# How a nanobody meets a greasy strand edged with acid on CinA

## The surface to be matched

How does a small protein hold a surface that is oily in one place and negatively charged right beside it? Oily side chains want to be covered by other oily side chains, while an acid wants a positive partner or a hydrogen bond. A binder for this site has to offer both, each in the right spot.

The target is damage-inducible protein CinA from Pseudomonadota, possibly just one domain of it. The binder is a nanobody, and both chains are numbered sequentially.

Target sequence: MSSHLNLTLAAKNLGHFLNTTHMRLVTAESCTGGWLGQCITDISGSSAWYDRGFITYSNAAKTDMLQVQAETIERFGAVSAEVARQMTQGALQNSLADYAIAITGVAGPTGGTTEKPVGTVYIAWQKRTQLAHVTLEYFIGNRQEIRQQAVYTALNLIPAELSAIKSA

Starting nanobody: QVQLQESGGGLVQAGGSLRLSCAASGSFESIPASGWYRQAPGKEREFVAGISRHGGTSYADSVKGRFTISRDNDTVYLQMNSLKPEDTAVYYCAAMGPPPSNRDSVGFYWGQGTQVTVSS

A model of the two together, with the target as the first chain:
């Protein structure tokens, strides 16, 4: 079972930022299976800053729901920066949100390769009308722990990045 | 080539504390995920604790509340409190990430291990 990660606090901090900037969020999740959206919707009043979430667990779901190109999945794999970028772009195109977060990765215990071992996770974020940013993360642990660390990281990357931009 | 070196193991009585350290030599493009595993005699190596490059932590249920993972630049620490005889094992530092060359030989790097023995 996971440890001392405070997902609720991370979600509250994200909500505070989005509320004060009058922005709305959309999420797209693969290996985390909706856990990011669940953490967000646990926050009372989150409907003011959270628009919707997509659970695109299969490759077909990524294509059907978010218009991720089948060729991109074939060429780079579902766990890739290229697919993560298309997931945020698709999430924005299919929502009213101003920001998107996407997560795709290998939660294990199987499905890893030498190039992308278990614990390899791409997290993308994108402000509408801007190019997506992608970070490649590695997490150590079992399936549940990897998924939780990915959710925690996703909740914290946007506030840190956007706070730096705002203070500039 | 990345090498990991553990220190701080030893013999301690039940209820005692130890602090393990793991120093990395060689290079990564950035500080990767780091963690600790352990292997008791006759058992498989098991996860103990992990820390991401952003500071998020996770723990096995058997050590939650007693062990704390932390890190400082190139050093990863495991503070082990309220030790039990069941914690007796060789403790291995682990790191996960690509080297600067971005070769596909990288997933996990392991240290040599340090023995922790908890007497009753």
């Amino acid at each position: 079972m996971s440890s001392h990660l405070n997902l609720t606090l991370a979600a509250k901090n994200l909500g505070h930022f989005l509320n004060t900037t009058h922005m709305r969020l959309v999420t797209a999740e693969s290996c985390t299976g909706g856990w990011l959206g669940q953490c967000i919707t646990d926050i009372s009043g989150s409907s003011a800053w959270y628009d919707r979430g997509f659970i695109t667990y299969s490759n077909a779901a990524k294509t059907d729901m978010l218009q991720v190109q089948a060729e991109t999945i074939e060429r780079f794999g579902a766990v890739s920066a290229e697919v993560a970028r298309q997931m945020t772009q698709g999430a924005l195109q299919n929502s009213l949100a101003d920001y998107a977060i996407a997560i795709t990765g290998v939660a294990g215990p199987t499905g890893g390769t030498t190039e992308k071992p278990v614990g390899t996770v791409y997290i993308a974020w994108q402000k509408r009308t801007q190019l997506a940013h992608v970070t490649l993360e590695y997490f150590i642990g079992n399936r549940q722990e990897i998924r939780q660390q990915a959710v925690y990281t996703a909740l914290n990357l946007i506030p840190a990045e956007l706070s730096a931009i705002k203070s500039a | 080539q990345v090498q990991l070196q553990e220190s701080g193991g030893g013999l301690v009585q039940a209820g005692g504390s130890l602090r393990l350290s793991c120093a990395a030599s060689g290079s990564f493009e950035s500080i990767p995920a780091s963690g600790w595993y352990r292997q008791a005699p006759g058992k498989e190596r098991e996860f103990v604790a992990g820390i991401s490059r952003h500071g998020g932590t996770s723990y096995a249920d058997s050590v939650k509340g007693r062990f704390t993972i932390s890190r400082d630049n190139d050093t990863v620490y495991l503070q082990m409190n309220s030790l039990k005889p069941e914690d007796t094992a060789v403790y291995y530092c682990a790191a996960m990430g690509p080297p600067p060359s971005n070769r596909d030989s990288v997933g996990f790097y392991w240290g040599q291990g340090t023995q922790v023995t908890v007497s009753s």

On the target, a strand running from T135 to F139 leads into I140. Y138 and I140 offer nonpolar surface, E137 brings negative charge, and helix residues such as E145 and Q149 lie nearby. Every structure and every change in binding described here is computed by a model that judges predicted interfaces; none has been measured. Each variant is compared with the incumbent, the best design so far.

## The CDR2 rim and the base of CDR3

What happens with T to R at position 57, in CDR2, together with S to T at position 105, in CDR3?

Prediction: binding is essentially unchanged, and the incumbent stays. The backbone of T57 hydrogen-bonds to the target's S3; R57 loses that bond and only grazes S2. Residue 105 has no lasting contact after its edit. Arginine's charge probably adds little here because it finds no acidic partner.

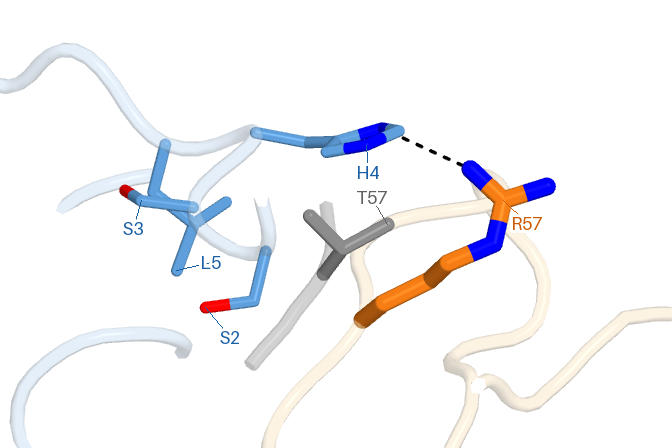
Close-up of T57R, with the old side chain gray, the new one orange and the target's S2, S3, H4 and L5 blue. Only one of the repeated predictions is pictured each time, with dashes for its possible hydrogen bonds; only those that persist from model to model count as bonds in the text.

And if both glycines change, G to V at position 56 in CDR2 and G to E at position 107 in CDR3?

Prediction: this variant is a better predicted binder, and both edits are carried forward. G56 has no side chain to offer and only brushes the target's L5 and Q149, whereas V56 packs against both. E107 makes no steady contact. A plausible reason is the nonpolar surface that valine adds beside L5, but the binder also shifts, trading some framework contacts for CDR3 ones, and the two edits are not separated.

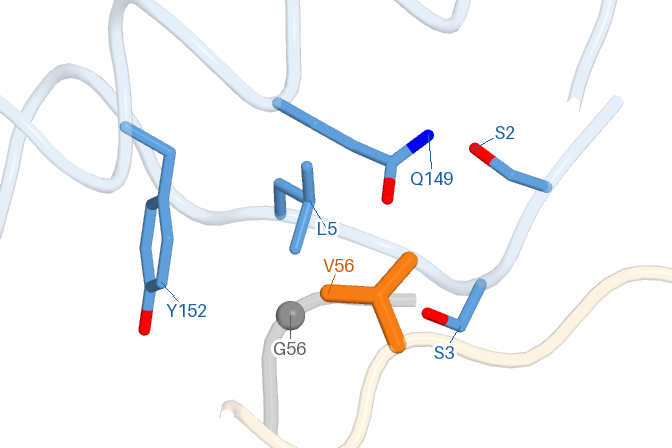
Close-up of G56V, showing the target's S2, S3, L5, Q149 and Y152.

## The center of CDR3 and its neighbor in CDR1

Can the middle of CDR3 take a charge, with M to R at position 96?

Prediction: the modelled interaction gets far weaker, so M96 stays. In the incumbent, M96 lies against the target's Y138 and I140. With R96 the model no longer settles on a trustworthy placement, so there are no new contacts to read. The likely problem is a positive charge set against a largely nonpolar patch.

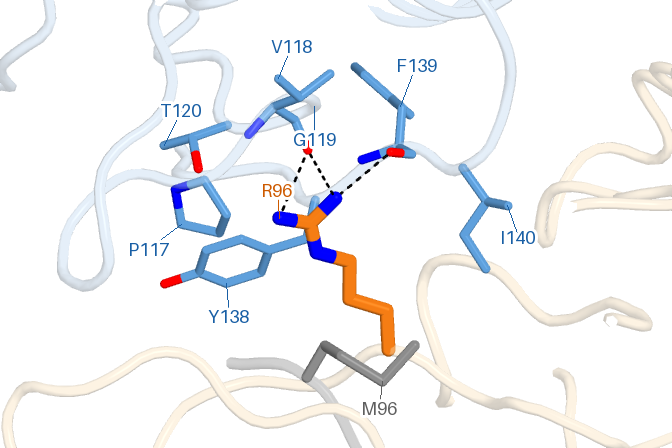
Close-up of M96R, showing the target's P117, V118, G119, T120, Y138, F139 and I140.

Does a large aromatic ring help in CDR1, with S to Y at position 34?

Prediction: there is no real change, and S34 is kept. Serine only grazes the target's I140, and tyrosine finds no steady contact at all. A bigger side chain can add little, it seems, where it does not meet the target.

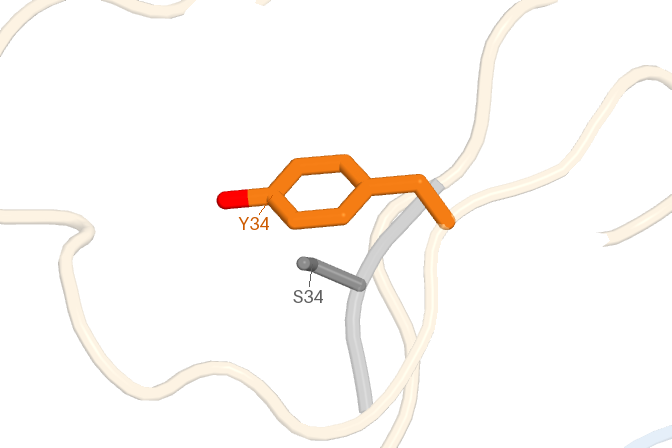
Close-up of S34Y, where no target residue is close enough to be drawn.

What does one more carbon do in CDR3, with V to I at position 106?

Prediction: this edit is predicted to strengthen binding, and I106 joins the incumbent. The backbone hydrogen bond with the target's E115 remains, as does packing on P117, L136 and Y138, although contact with T120 drops away. Elsewhere, the binder's S52 now packs on F139. Isoleucine's extra nonpolar surface probably suits this oily pocket.

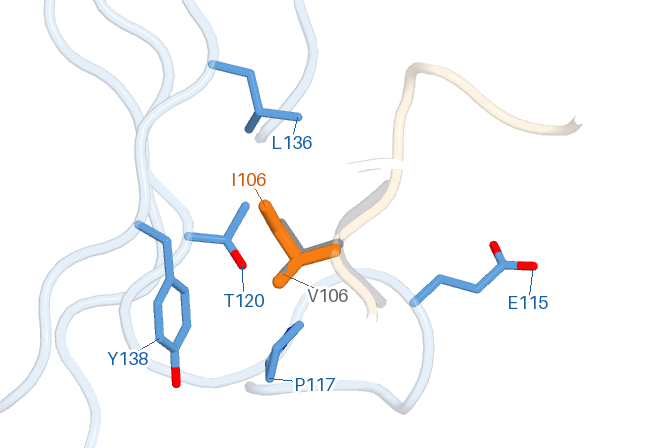
Close-up of V106I, showing the target's E115, P117, T120, L136 and Y138.

## From the CDR2 rim across to CDR1

Is the outer part of CDR2 sensitive to T to S at position 57 plus Y to M at position 59?

Prediction: binding holds level, and neither edit is adopted. Before and after, residue 57 lightly touches the target's S2 and S3, and residue 59 lightly touches M1 and S2. With contacts this slight on both sides of the swap, little seems to be at stake.

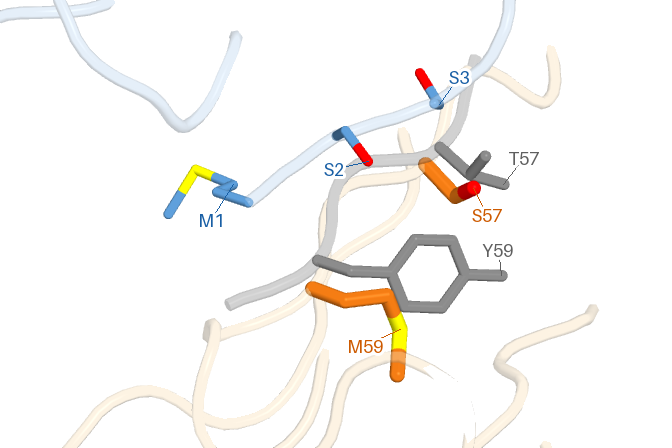
Close-up of T57S and Y59M, showing the target's M1, S2 and S3.

Would a more flexible oily side chain serve CDR1 better, with P to L at position 32?

Prediction: the variant comes out about even, so P32 remains. Proline packs on the target's E137; leucine reaches L136 and Y138 as well, and A33 gains I140. Yet S52 loses its packing on F139, which may offset the gains.

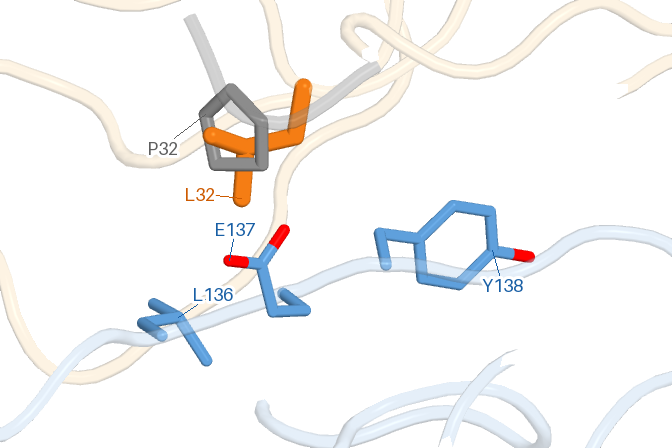
Close-up of P32L, showing the target's L136, E137 and Y138.

Can position 96 accept another nonpolar residue, with M to L there and Y to S at position 59 in CDR2?

Prediction: this pair makes a far poorer predicted binder, and both edits are dropped. M96 covers the target's Y138 and I140, while Y59 only skims M1 and S2; no reliable placement survives for the variant. Suspicion falls on position 96 because its contacts are the more substantial, though the pair is not split. If so, being nonpolar is not enough there, and methionine's particular shape matters too.

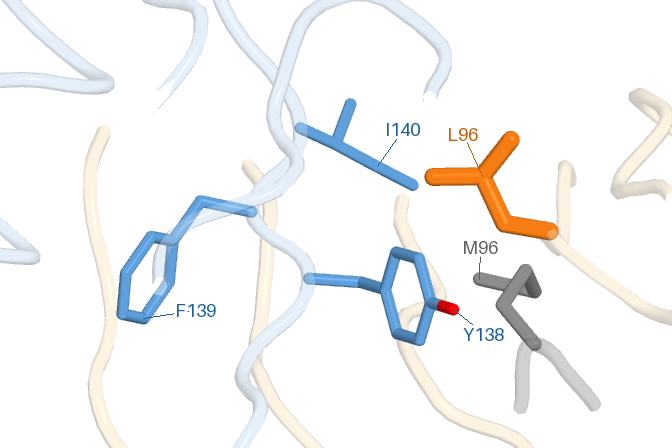
Close-up of M96L, showing the target's Y138, F139 and I140.

How much rests on one hydroxyl group in CDR2, with S to A at position 52?

Prediction: the modelled interaction becomes much weaker, and S52 is retained. S52 packs on the target's F139, and the model finds no dependable placement for A52. The contacts do not explain so large a drop: no hydrogen bond from S52 to the target is seen, and the P32L variant loses the same packing without harm.

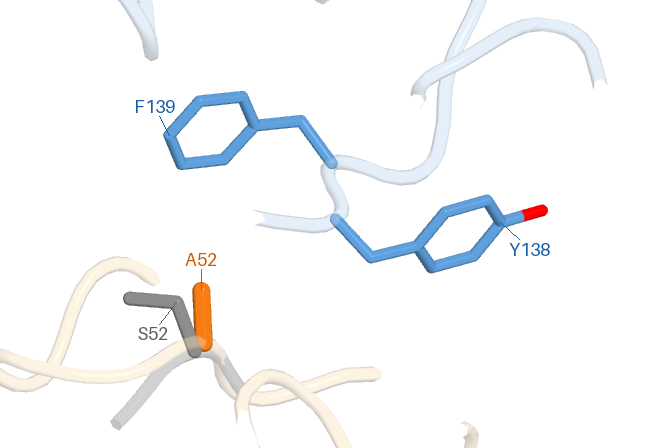
Close-up of S52A, with the variant laid onto the earlier design's pose and the target's Y138 and F139 shown.

If valine suits position 56, does a larger ring suit it more, with V to F there and R to K at position 103 in CDR3?

Prediction: binding is neither stronger nor weaker to any clear degree, and V56 and R103 stay. F56 spreads over the target's S3, L5, I140, E145 and Q149, and S58 gains a hydrogen bond to E145. K103 touches L136 as lightly as arginine did. But the binder shifts, and P32, F47 and S52 lose packing on E137, I140 and F139, so gains and losses may cancel.

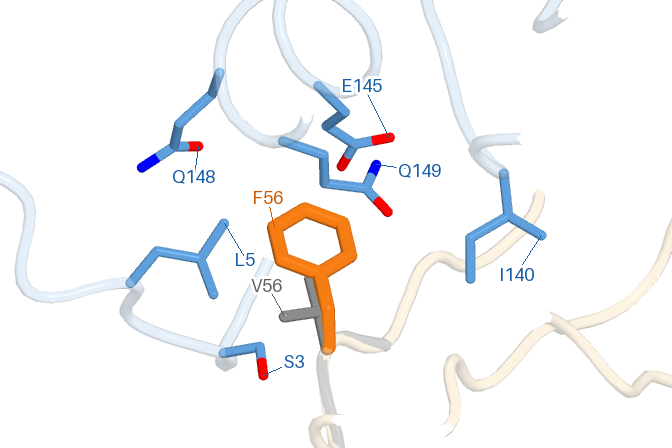
Close-up of V56F, with the old binder laid onto the new pose and the target's S3, L5, I140, E145, Q148 and Q149 shown.

## Both flanks, then the charges facing E137

What follows from S to T at position 58 in CDR2 and F to M at position 108 in CDR3?

Prediction: the variant is predicted to weaken binding, and neither edit is kept. T58 turns a light touch into packing on the target's E145, while residue 108 moves from Y138 to I140. As the pose shifts, P32 loses E137 and H54 loses T153. The cost could come from giving up an aromatic ring beside Y138, but the edits are not isolated.

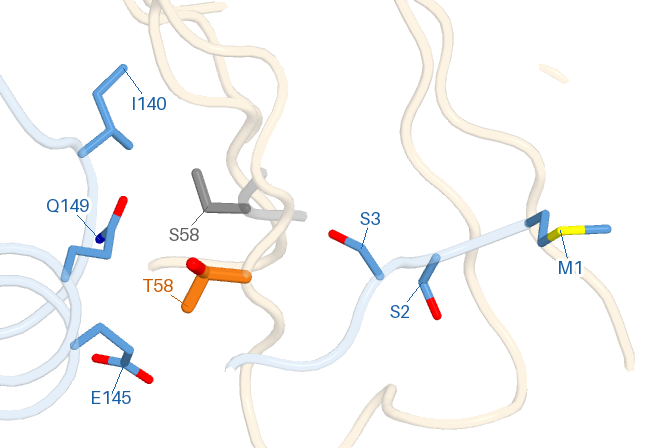
Close-up of S58T, showing the target's M1, S2, S3, I140, E145 and Q149.

Are two positive side chains interchangeable in CDR2, with R to K at position 53?

Prediction: they are not, and K53 gives a poorer predicted binder, so R53 stays. Its side chain forms a salt bridge with the target's E137 and hydrogen bonds to T135 and the backbone of L136. K53 holds none of these, and the pose shifts. Lysine keeps the charge but has fewer groups for hydrogen bonding, which probably matters where one side chain serves several partners.

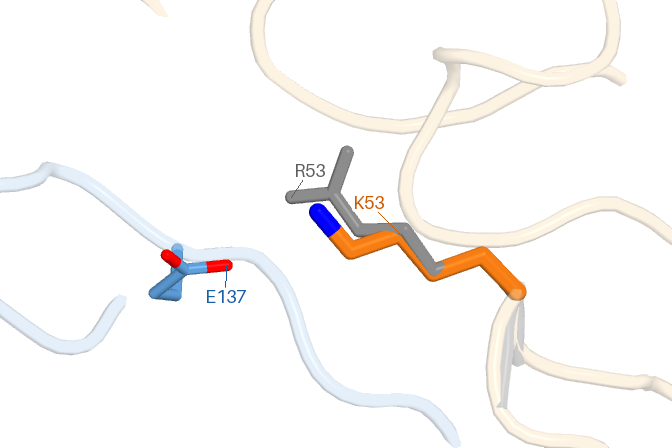
Close-up of R53K, with the old binder laid onto the new pose and the target's E137 shown.

What if that arginine gives way to proline, R to P at position 53, alongside A to V at position 33 in CDR1?

Prediction: binding is predicted to weaken greatly, and the incumbent is untouched. P53 cannot make the salt bridge to the target's E137, and A33, which packs on Y138, becomes bulkier. The model finds no convincing placement. Losing the arginine's charge is a likely contributor, but the share due to V33 is unknown.

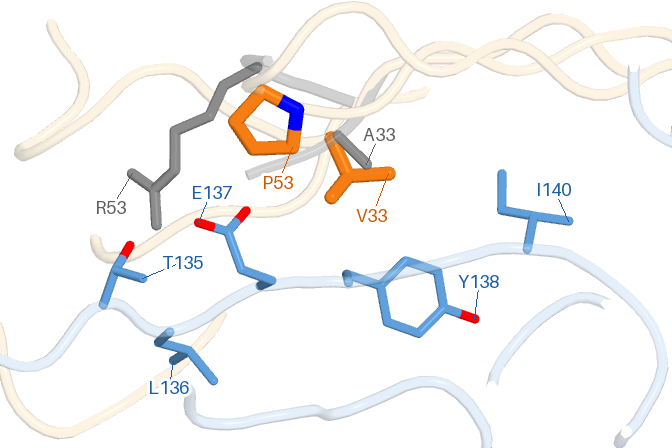
Close-up of R53P and A33V, with the variant laid onto the earlier design's pose and the target's T135, L136, E137, Y138 and I140 shown.

Can position 33 hold a charge instead, with A to R there and I to L at position 106?

Prediction: the modelled interaction is far weaker, and both edits are set aside. A33 sits against the target's Y138 and I106 against P117, L136 and Y138; neither new residue can be placed reliably. A large charged side chain beside Y138 is the more drastic change, yet leucine's different branching could contribute.

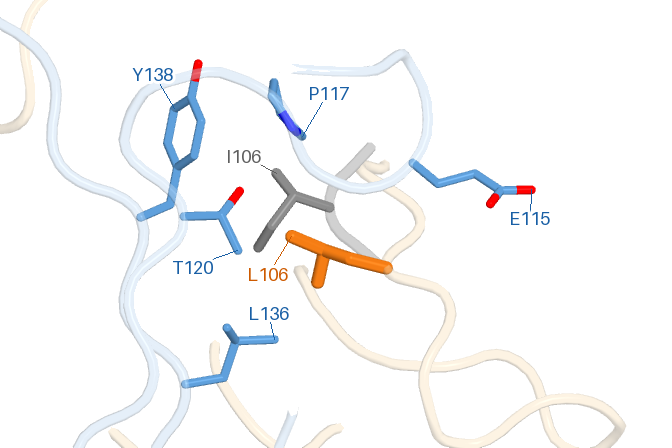
Close-up of I106L, showing the target's E115, P117, T120, L136 and Y138.

Does a second arginine in CDR2 help, with H to R at position 54 and D to R at position 104 in CDR3?

Prediction: this is a better predicted binder, and both edits enter the incumbent. H54 hydrogen-bonds to the target's E137; R54 adds a salt bridge to it and a hydrogen bond to T135. D104 lies near the like charge of E82 but also pairs with K116 and Y122, and R104 keeps no steady contact. The pose shifts, and S30 and the backbone of I31 gain hydrogen bonds to Y138. Stronger charge pairing at E137 is a reasonable explanation, though the edits are not separated.

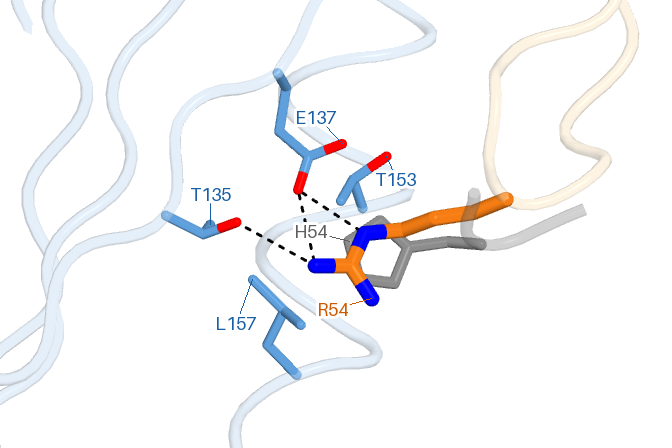
Close-up of H54R, showing the target's T135, E137, T153 and L157.

## The finished interface

Which design comes out on top? The last incumbent, carrying G56V, G107E, V106I, H54R and D104R, is predicted to bind far more strongly than the start.

Final nanobody: QVQLQESGGGLVQAGGSLRLSCAASGSFESIPASGWYRQAPGKEREFVAGISRRGVTSYADSVKGRFTISRDNDTVYLQMNSLKPEDTAVYYCAAMGPPPSNRRSIEFYWGQGTQVTVSS

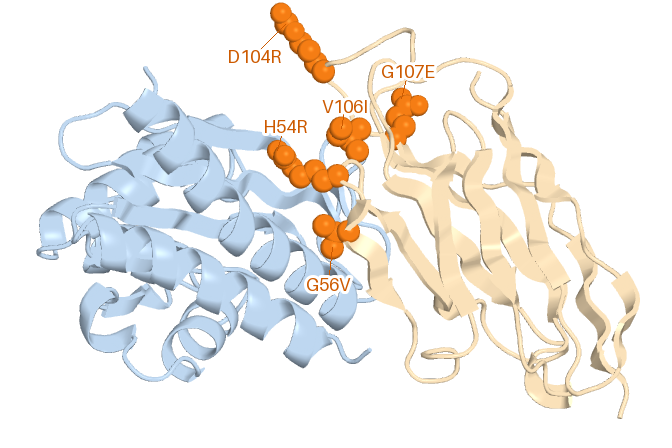
The whole final complex, with the target pale blue, the binder pale orange and the side chains that differ from the start as orange spheres.

What does this target want from a binder? The predictions favor nonpolar side chains against Y138 and I140, with methionine at position 96: arginine there is far weaker, and leucine fares badly in a pair. Position 106 favors isoleucine over valine; leucine was tried only alongside A33R. Facing E137, arginine is favored at position 53, where lysine falls short, and probably at position 54, though that gain came with D104R.

Small residues look safest at positions 33 and 52. Both replacements of A33 came with other edits, and the need for S52 remains unexplained. At position 56, valine appears useful and phenylalanine brings no further gain. Positions 32, 34 and 57 tolerate the changes tried, so they offer little leverage. What to avoid, above all, is a charge on the oily patch or the loss of the arginine that meets E137.